User: The target is a bacterial protein, the cytotoxic translational repressor of a toxin-antitoxin stability system from the Terrabacteria group, or possibly one domain of it.

Target sequence: MPTFETHPRFERDVAKLTQEQYTQWKRALKVFIEAVNTRQFPPHLRVKRVRSVQGVWEMSWAEDGRATFEYGDERRQGETHVYWRRVGTHDIFRNP

Starting nanobody: EVQLVESGGGLVKPGGSLRLSCAASGFIFRTKSTAWFRQAPGKEREFVSAIDLLGDTYYADSVKGRFTISRDNAKNSLYLQMNSLRAEDTAVYYCAAQRYSSFVLTTEEEYDYWGQGTLVTVSS

Predicted structure:
Amino acid sequence: MPTFETHPRFERDVAKLTQEQYTQWKRALKVFIEAVNTRQFPPHLRVKRVRSVQGVWEMSWAEDGRATFEYGDERRQGETHVYWRRVGTHDIFRNP
Amino acid sequence: EVQLVESGGGLVKPGGSLRLSCAASGFIFRTKSTAWFRQAPGKEREFVSAIDLLGDTYYADSVKGRFTISRDNAKNSLYLQMNSLRAEDTAVYYCAAQRYSSFVLTTEEEYDYWGQGTLVTVSS
């Protein structure tokens, strides 16, 4: 199972999500968690690099829902560590 | 600075109910794994209940069906509803949170932030 950290900006982003968006985010995050240790993501998550920022990745949690993250040093041996950067609509790509 | 403050403890008869609250400052429960632990006199602190960062709930076998953990994101607060209380539930109850959220929830060493505790006494 992975470990997570959140950037302060991610926490502010989460606070702005509607109830429906938060539910959609959590559903996608469950799928992400199942896949992240092997990096075998289902295609519907559309996990890929953010071209403009080295080390930053994106995923989709809804039609207009996006999140960005980085991989970090492991906190627990053999478990992927993820830093969540942003969550929201496409607008997050102004500062991914 | 992270602070967790428990409240709601007190004296209650067997079969009664209490609701514990934990308010946080400098910390957002909504994105973190958080838990309640308890320590009875002369015993080690033990796991009671947790909510992981996804909002899924976990319970020690001894409290399943009687205790309910919940979170209010608007108030940034964690709760423990305790029903059908028994003498063996007498303990100081602690709110705890992980700095790095993981899915290892039942081990106290996994929690970095702790409240001061609130005493629950179940007595005839």

Where does the nanobody sit?

Model: It covers a target strand around F4 and T6, helices bearing E11, V14, Y22, K26, L29, K30 and I33, and loop residues including M1, R75 and R76. All three of its binding loops, CDR1 to CDR3, take part. Numbering is sequential along each chain, with no antibody scheme. Every structure and every shift in binding here is computed, not measured.

User: What does I28T do in CDR1, where the binder's I28 only grazes target E11?

Model: Predicted affinity is essentially unchanged, so the starting design remains the parent, meaning the best so far. T28 finds no steady partner. The pose shifts, trading some contacts for others: binder R30, for example, replaces K32 in a salt bridge with target E11.

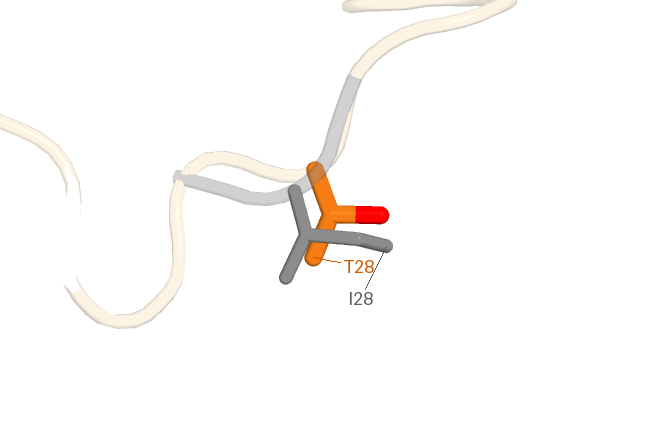
I28T, with the old binder laid onto the new pose, the old side chain gray and the new one orange; target residues, blue in other close-ups, are too distant to appear. Here and below, any dashes link polar atoms that lie close in one sampled model; the text goes by what most predictions agree on, which may be fewer bonds.

User: In CDR3, F103 rests against target M1 and I33. How about F103Y?

Model: Predicted affinity decreases. The candidate cannot be placed reliably, so its contacts are unknown. The added hydroxyl may be unwelcome beside two nonpolar side chains.

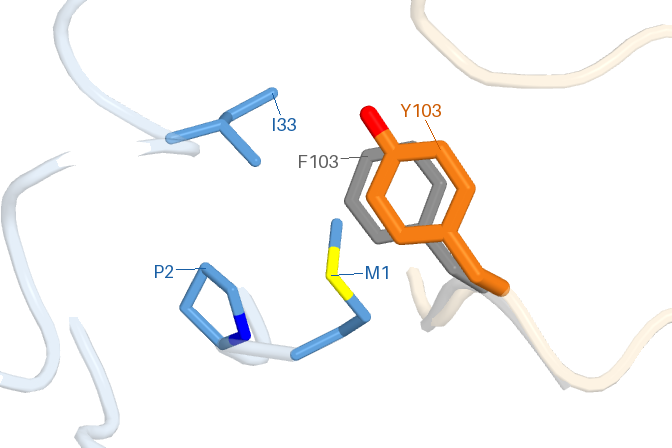
F103Y beside target M1, P2 and I33.

User: And I28T/G55D/S102N? Binder I28 brushes target E11, G55 in CDR2 has no steady contact, and S102 in CDR3 skims target P2, T3 and R76.

Model: This candidate increases predicted affinity and becomes the parent. T28 now hydrogen-bonds to target E11, D55 forms a salt bridge with target K26, and N102 stays peripheral. The new charge pair is a plausible contributor, since I28T alone is neutral, but this comparison cannot divide the credit.

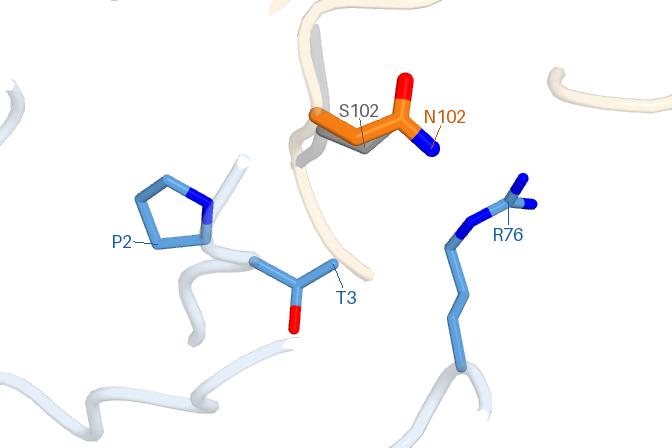
S102N near target P2, T3 and R76.

User: What about D52S/L53I in CDR2? D52 has no lasting contact, while L53 leans on target F4.

Model: Predicted affinity increases, and both swaps carry forward. I53 still meets target F4 and S52 has no steady partner, so the contacts do not explain the gain.

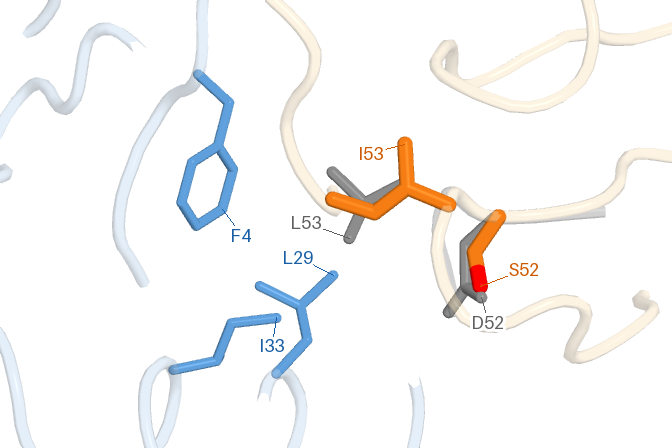
D52S/L53I with target F4, L29 and I33.

User: The neighboring L54 nestles against target L29, K30 and I33. What happens with L54V?

Model: Predicted affinity holds about level, and the parent stays. The shorter valine keeps target L29 and K30 but misses I33. Binder D55 loses its salt bridge while D56 gains one with target K30, so losses and gains may offset each other.

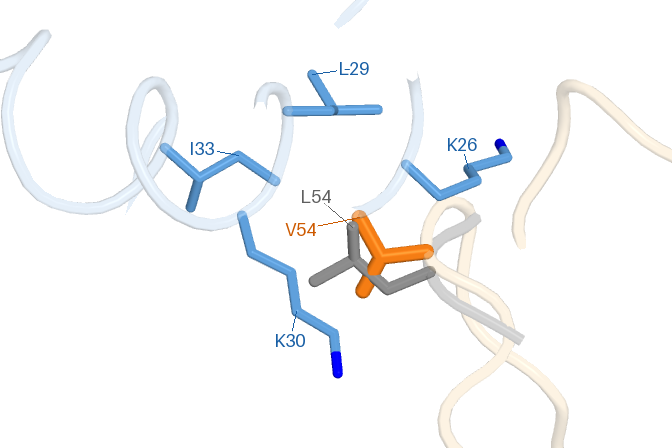
L54V among target K26, L29, K30 and I33.

User: Consider I53W/V104W/E110D. Binder I53 touches target F4, and in CDR3, V104 grazes target R76 while E110 forms a salt bridge with it.

Model: Predicted affinity decreases sharply, and no dependable pose emerges. Two tryptophans could crowd the interface, and aspartate has less reach than glutamate, but no single swap can be blamed.

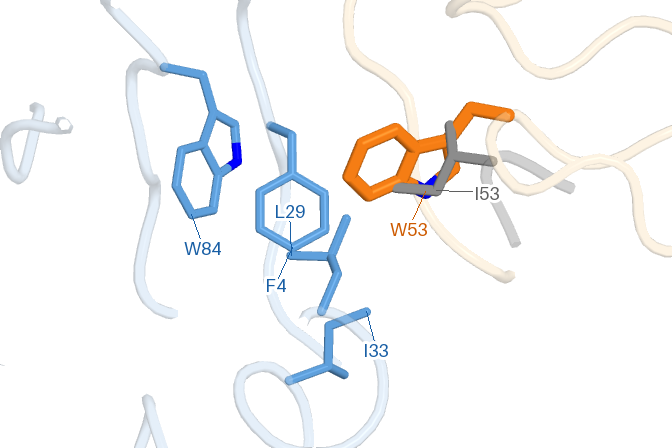
I53W with target F4, L29, I33 and W84.

User: How does R30K/F103L fare? R30 in CDR1 lies along target V14 and Y22, and binder F103 against target M1 and I33.

Model: There is a decrease in predicted affinity. Both new residues keep those partners, so the contacts offer no clear cause. Perhaps smaller side chains cover the same surfaces less completely.

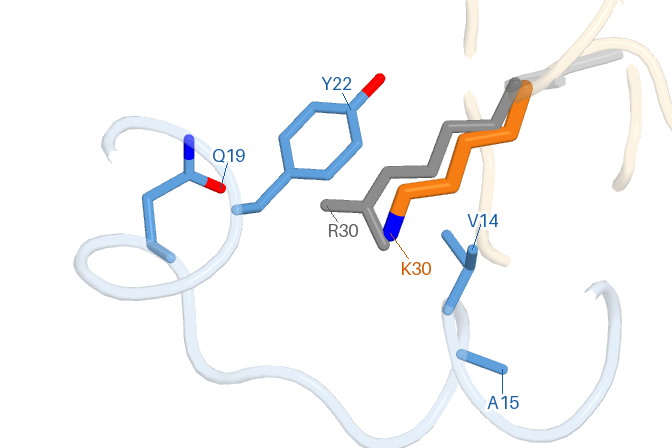
R30K near target V14, A15, Q19 and Y22.

User: What of L54P/R99N? Binder L54 meets target L29, K30 and I33, and R99 in CDR3 just reaches target F4.

Model: The pair brings a large decrease in predicted affinity. P54 touches target K26 and K30 but loses the hydrophobic L29 and I33, and N99 has no steady contact. Hydrogen bonds from binder T28 and D55 also disappear. Proline may distort CDR2, though its effect is not separated from that of R99N.

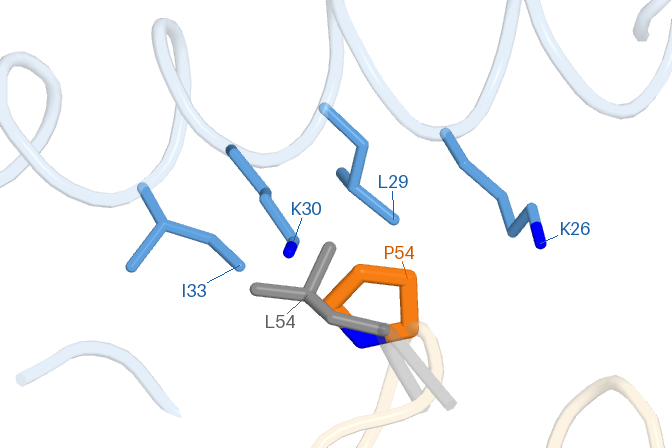
L54P facing target K26, L29, K30 and I33.

User: And L54W alone, at that same patch of target L29, K30 and I33?

Model: Predicted affinity decreases steeply. With no trustworthy pose, the reason is conjecture, but the indole ring may be too large for the space leucine occupies.

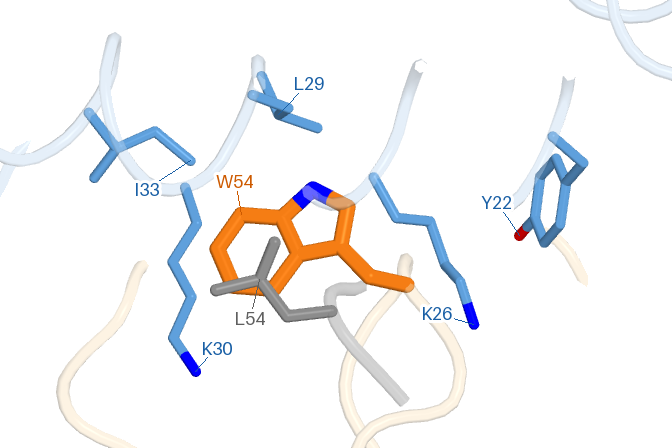
L54W with target Y22, K26, L29, K30 and I33.

User: What comes of R30L/S101T/F103Y? Binder R30 contacts target V14 and Y22, S101 shares a backbone hydrogen bond with target F4, and F103 covers target M1 and I33.

Model: Predicted affinity decreases greatly. All those contacts survive, and binder T28 even adds a backbone hydrogen bond to target E11, so the contacts leave the loss unexplained. F103Y is unfavorable alone in the starting design and may contribute here.

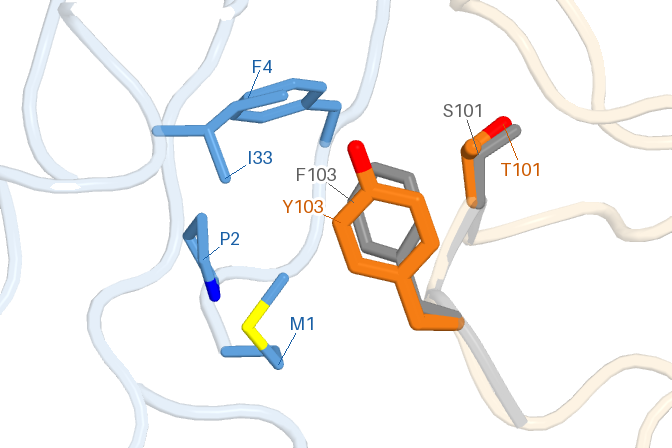
S101T/F103Y beside target M1, P2, F4 and I33.

User: How about L54I/D55S? Binder L54 sits on target L29, K30 and I33, while D55 hydrogen-bonds to target Y22 and pairs with K26.

Model: A large decrease in predicted affinity follows. I54 misses target I33, and S55 still touches target K26 but makes neither polar bond. Binder T28 also loses its hydrogen bond to target E11. Since L54V gives up I33 and this salt bridge at little cost, the difference may lie in the lost hydrogen bonds or the lack of a replacement charge pair.

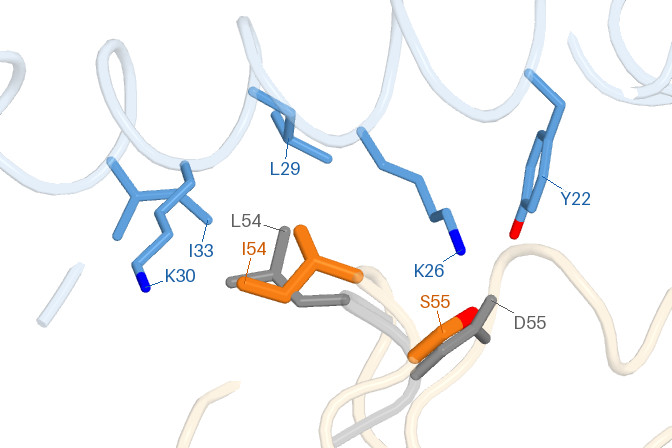
L54I/D55S with target Y22, K26, L29, K30 and I33.

User: And I53F/D55E, where binder I53 meets target F4 and D55 engages target Y22 and K26?

Model: Predicted affinity decreases by a wide margin. F53 reaches target L29 and I33 as well as F4, but E55 merely rests on Y22. Binder T28, R30 and K32 each lose a contact too. Longer side chains in CDR2 may gain local contact while unseating CDR1.

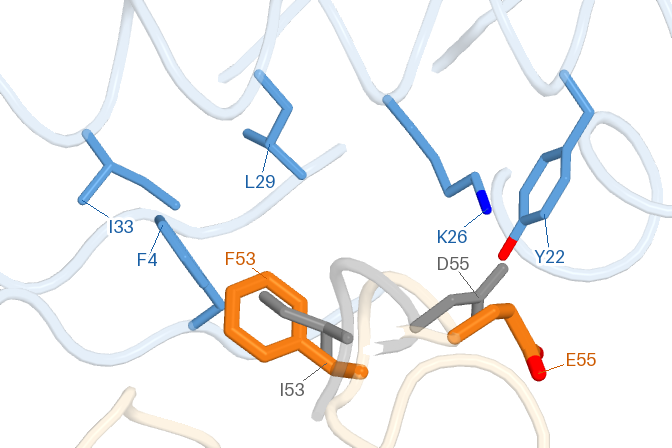
I53F/D55E with target F4, Y22, K26, L29 and I33.

User: K32 in CDR1 hydrogen-bonds to target T6 and forms a salt bridge with E11. What does K32A do?

Model: It strongly decreases predicted affinity. Alanine makes no steady contact, and the other contacts stay intact. That points to the lysine's reach and positive tip as important for holding this polar spot.

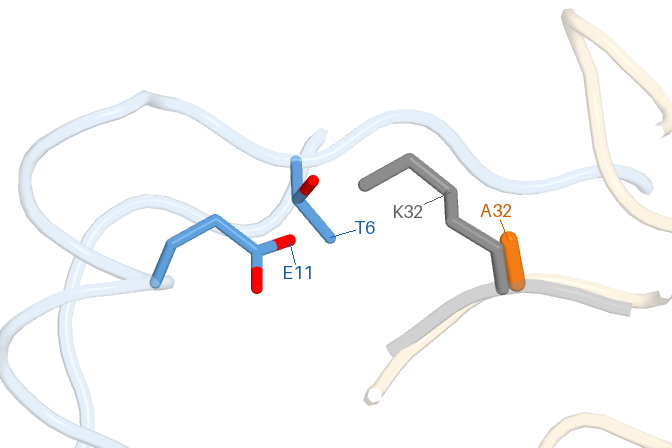
K32A opposite target T6 and E11.

User: What about F29V in CDR1? F29 has no steady contact with the target.

Model: Predicted affinity increases, making this candidate the parent. V29 has no steady contact either, but neighboring T28 exchanges its side-chain hydrogen bond with target E11 for two involving backbone atoms, and now touches target A15. The smaller residue may let the loop settle more closely against the helix.

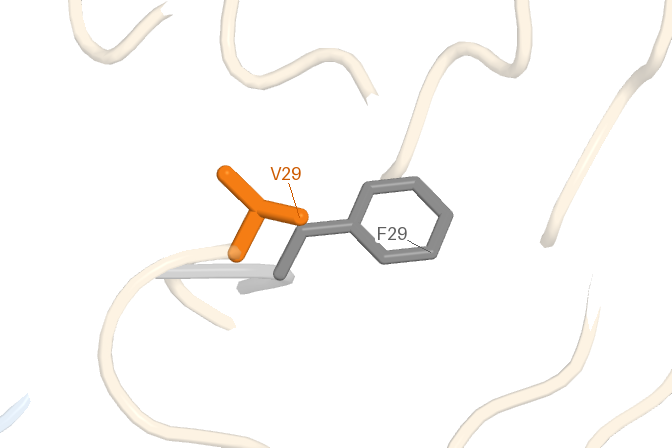
F29V, with no target residue near enough to draw.

User: Binder T28 now has those two hydrogen bonds and lies against target E11 and A15. How does T28L compare?

Model: Predicted affinity decreases. Leucine adds contact with target V14, but lacks the hydroxyl that bonds to the E11 backbone. Among other rearrangements, binder K32 loses its bond to target T6. A small polar side chain seems to suit this spot better than extra hydrophobic bulk.

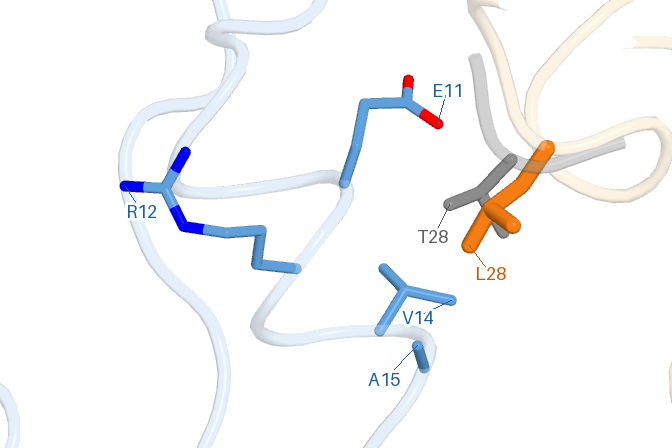
T28L along target E11, R12, V14 and A15.

User: And T31S/E110D? Binder T31 touches target F10, E11 and V14 and hydrogen-bonds to E11, while E110 pairs with target R76.

Model: Together they decrease predicted affinity. S31 keeps the hydrogen bond but loses the close packing, and D110 scarcely reaches target R76. Each swap removes just one carbon, and either loss could matter.

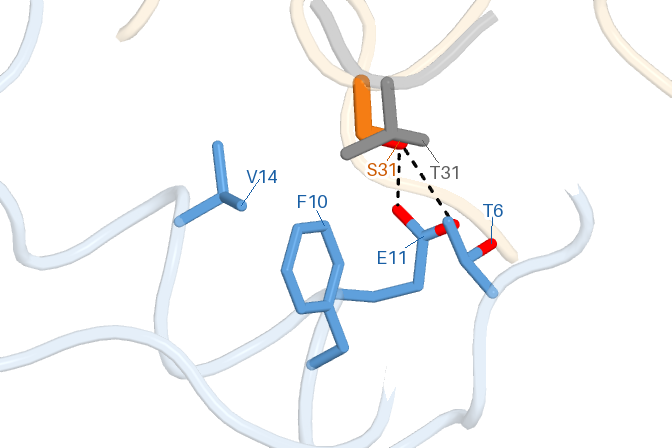
T31S with target T6, F10, E11 and V14.

User: What happens with V29F/D55G? Binder V29 has no steady partner, and D55 bonds to target Y22 and K26.

Model: The decrease in predicted affinity is large. G55 hardly contacts either residue, and binder T28 loses its hold on target E11. Undoing F29V alone should only give back its more moderate gain, which suggests that D55 makes a contribution of its own.

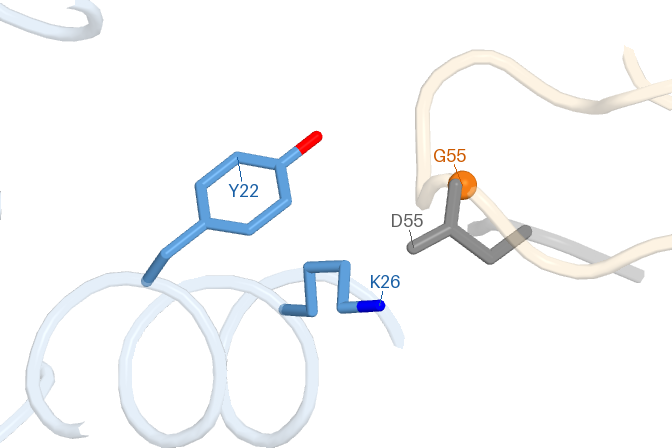
D55G beside target Y22 and K26.

User: How does L54M fare, given the leucine's contacts with target L29, K30 and I33?

Model: Predicted affinity decreases. Methionine keeps all three partners and adds target K26, so lost contacts are not the explanation. Its flexible chain may fit less snugly or cost more to hold in place.

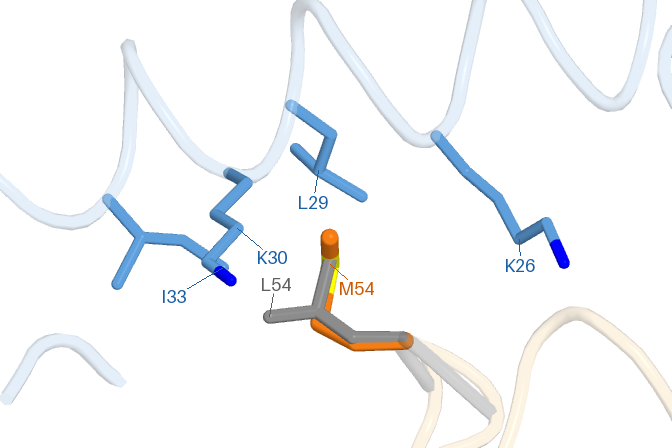
L54M against target K26, L29, K30 and I33.

User: Which design is best overall?

Model: The parent carrying I28T/F29V/D52S/L53I/G55D/S102N. Its predicted affinity is far above that of the start, and its interface is modelled with confidence.

Its sequence: EVQLVESGGGLVKPGGSLRLSCAASGFTVRTKSTAWFRQAPGKEREFVSAISILDDTYYADSVKGRFTISRDNAKNSLYLQMNSLRAEDTAVYYCAAQRYSNFVLTTEEEYDYWGQGTLVTVSS

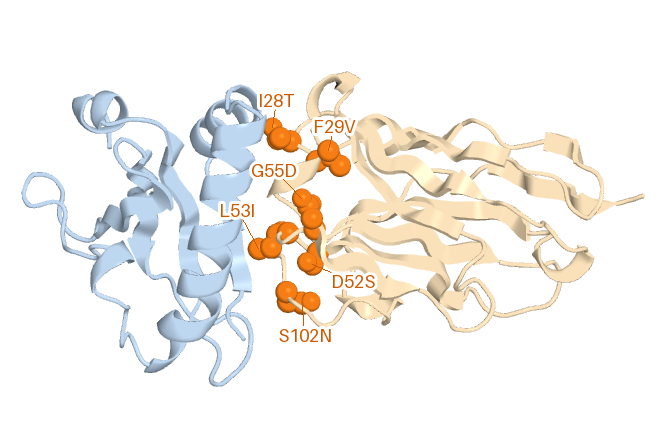
The whole final complex, with the target pale blue, the binder pale orange and side chains that differ from the start as orange spheres.

User: So what does this target want from a binder?

Model: In CDR1, the predictions favor polar groups around target E11: threonines at 28 and 31, and a lysine at 32 that also reaches target T6. Valine is preferred to phenylalanine at binder position 29, apparently indirectly, and R30 meets target Q19 and Y22.

In CDR2, they favor medium-sized aliphatic residues, with I53 on target F4 and L54 on target L29, K30 and I33, where valine does about as well. Beside them, a short acid, D55, suits target Y22 and K26.

In CDR3, the favored design keeps Y100 against target E5, R75 and H81, the S101 backbone bonded to target F4, a nonpolar F103 on target M1, F4 and I33, and E110 long enough to pair with target R76.

The predictions argue against stripping the binder's K32 to alanine, or placing leucine at 28, tryptophan or methionine at 54, or tyrosine at 103. Aromatics at 53, proline at 54, replacements for D55 and a shorter acid at 110 also look unfavorable, though each appears only alongside other swaps.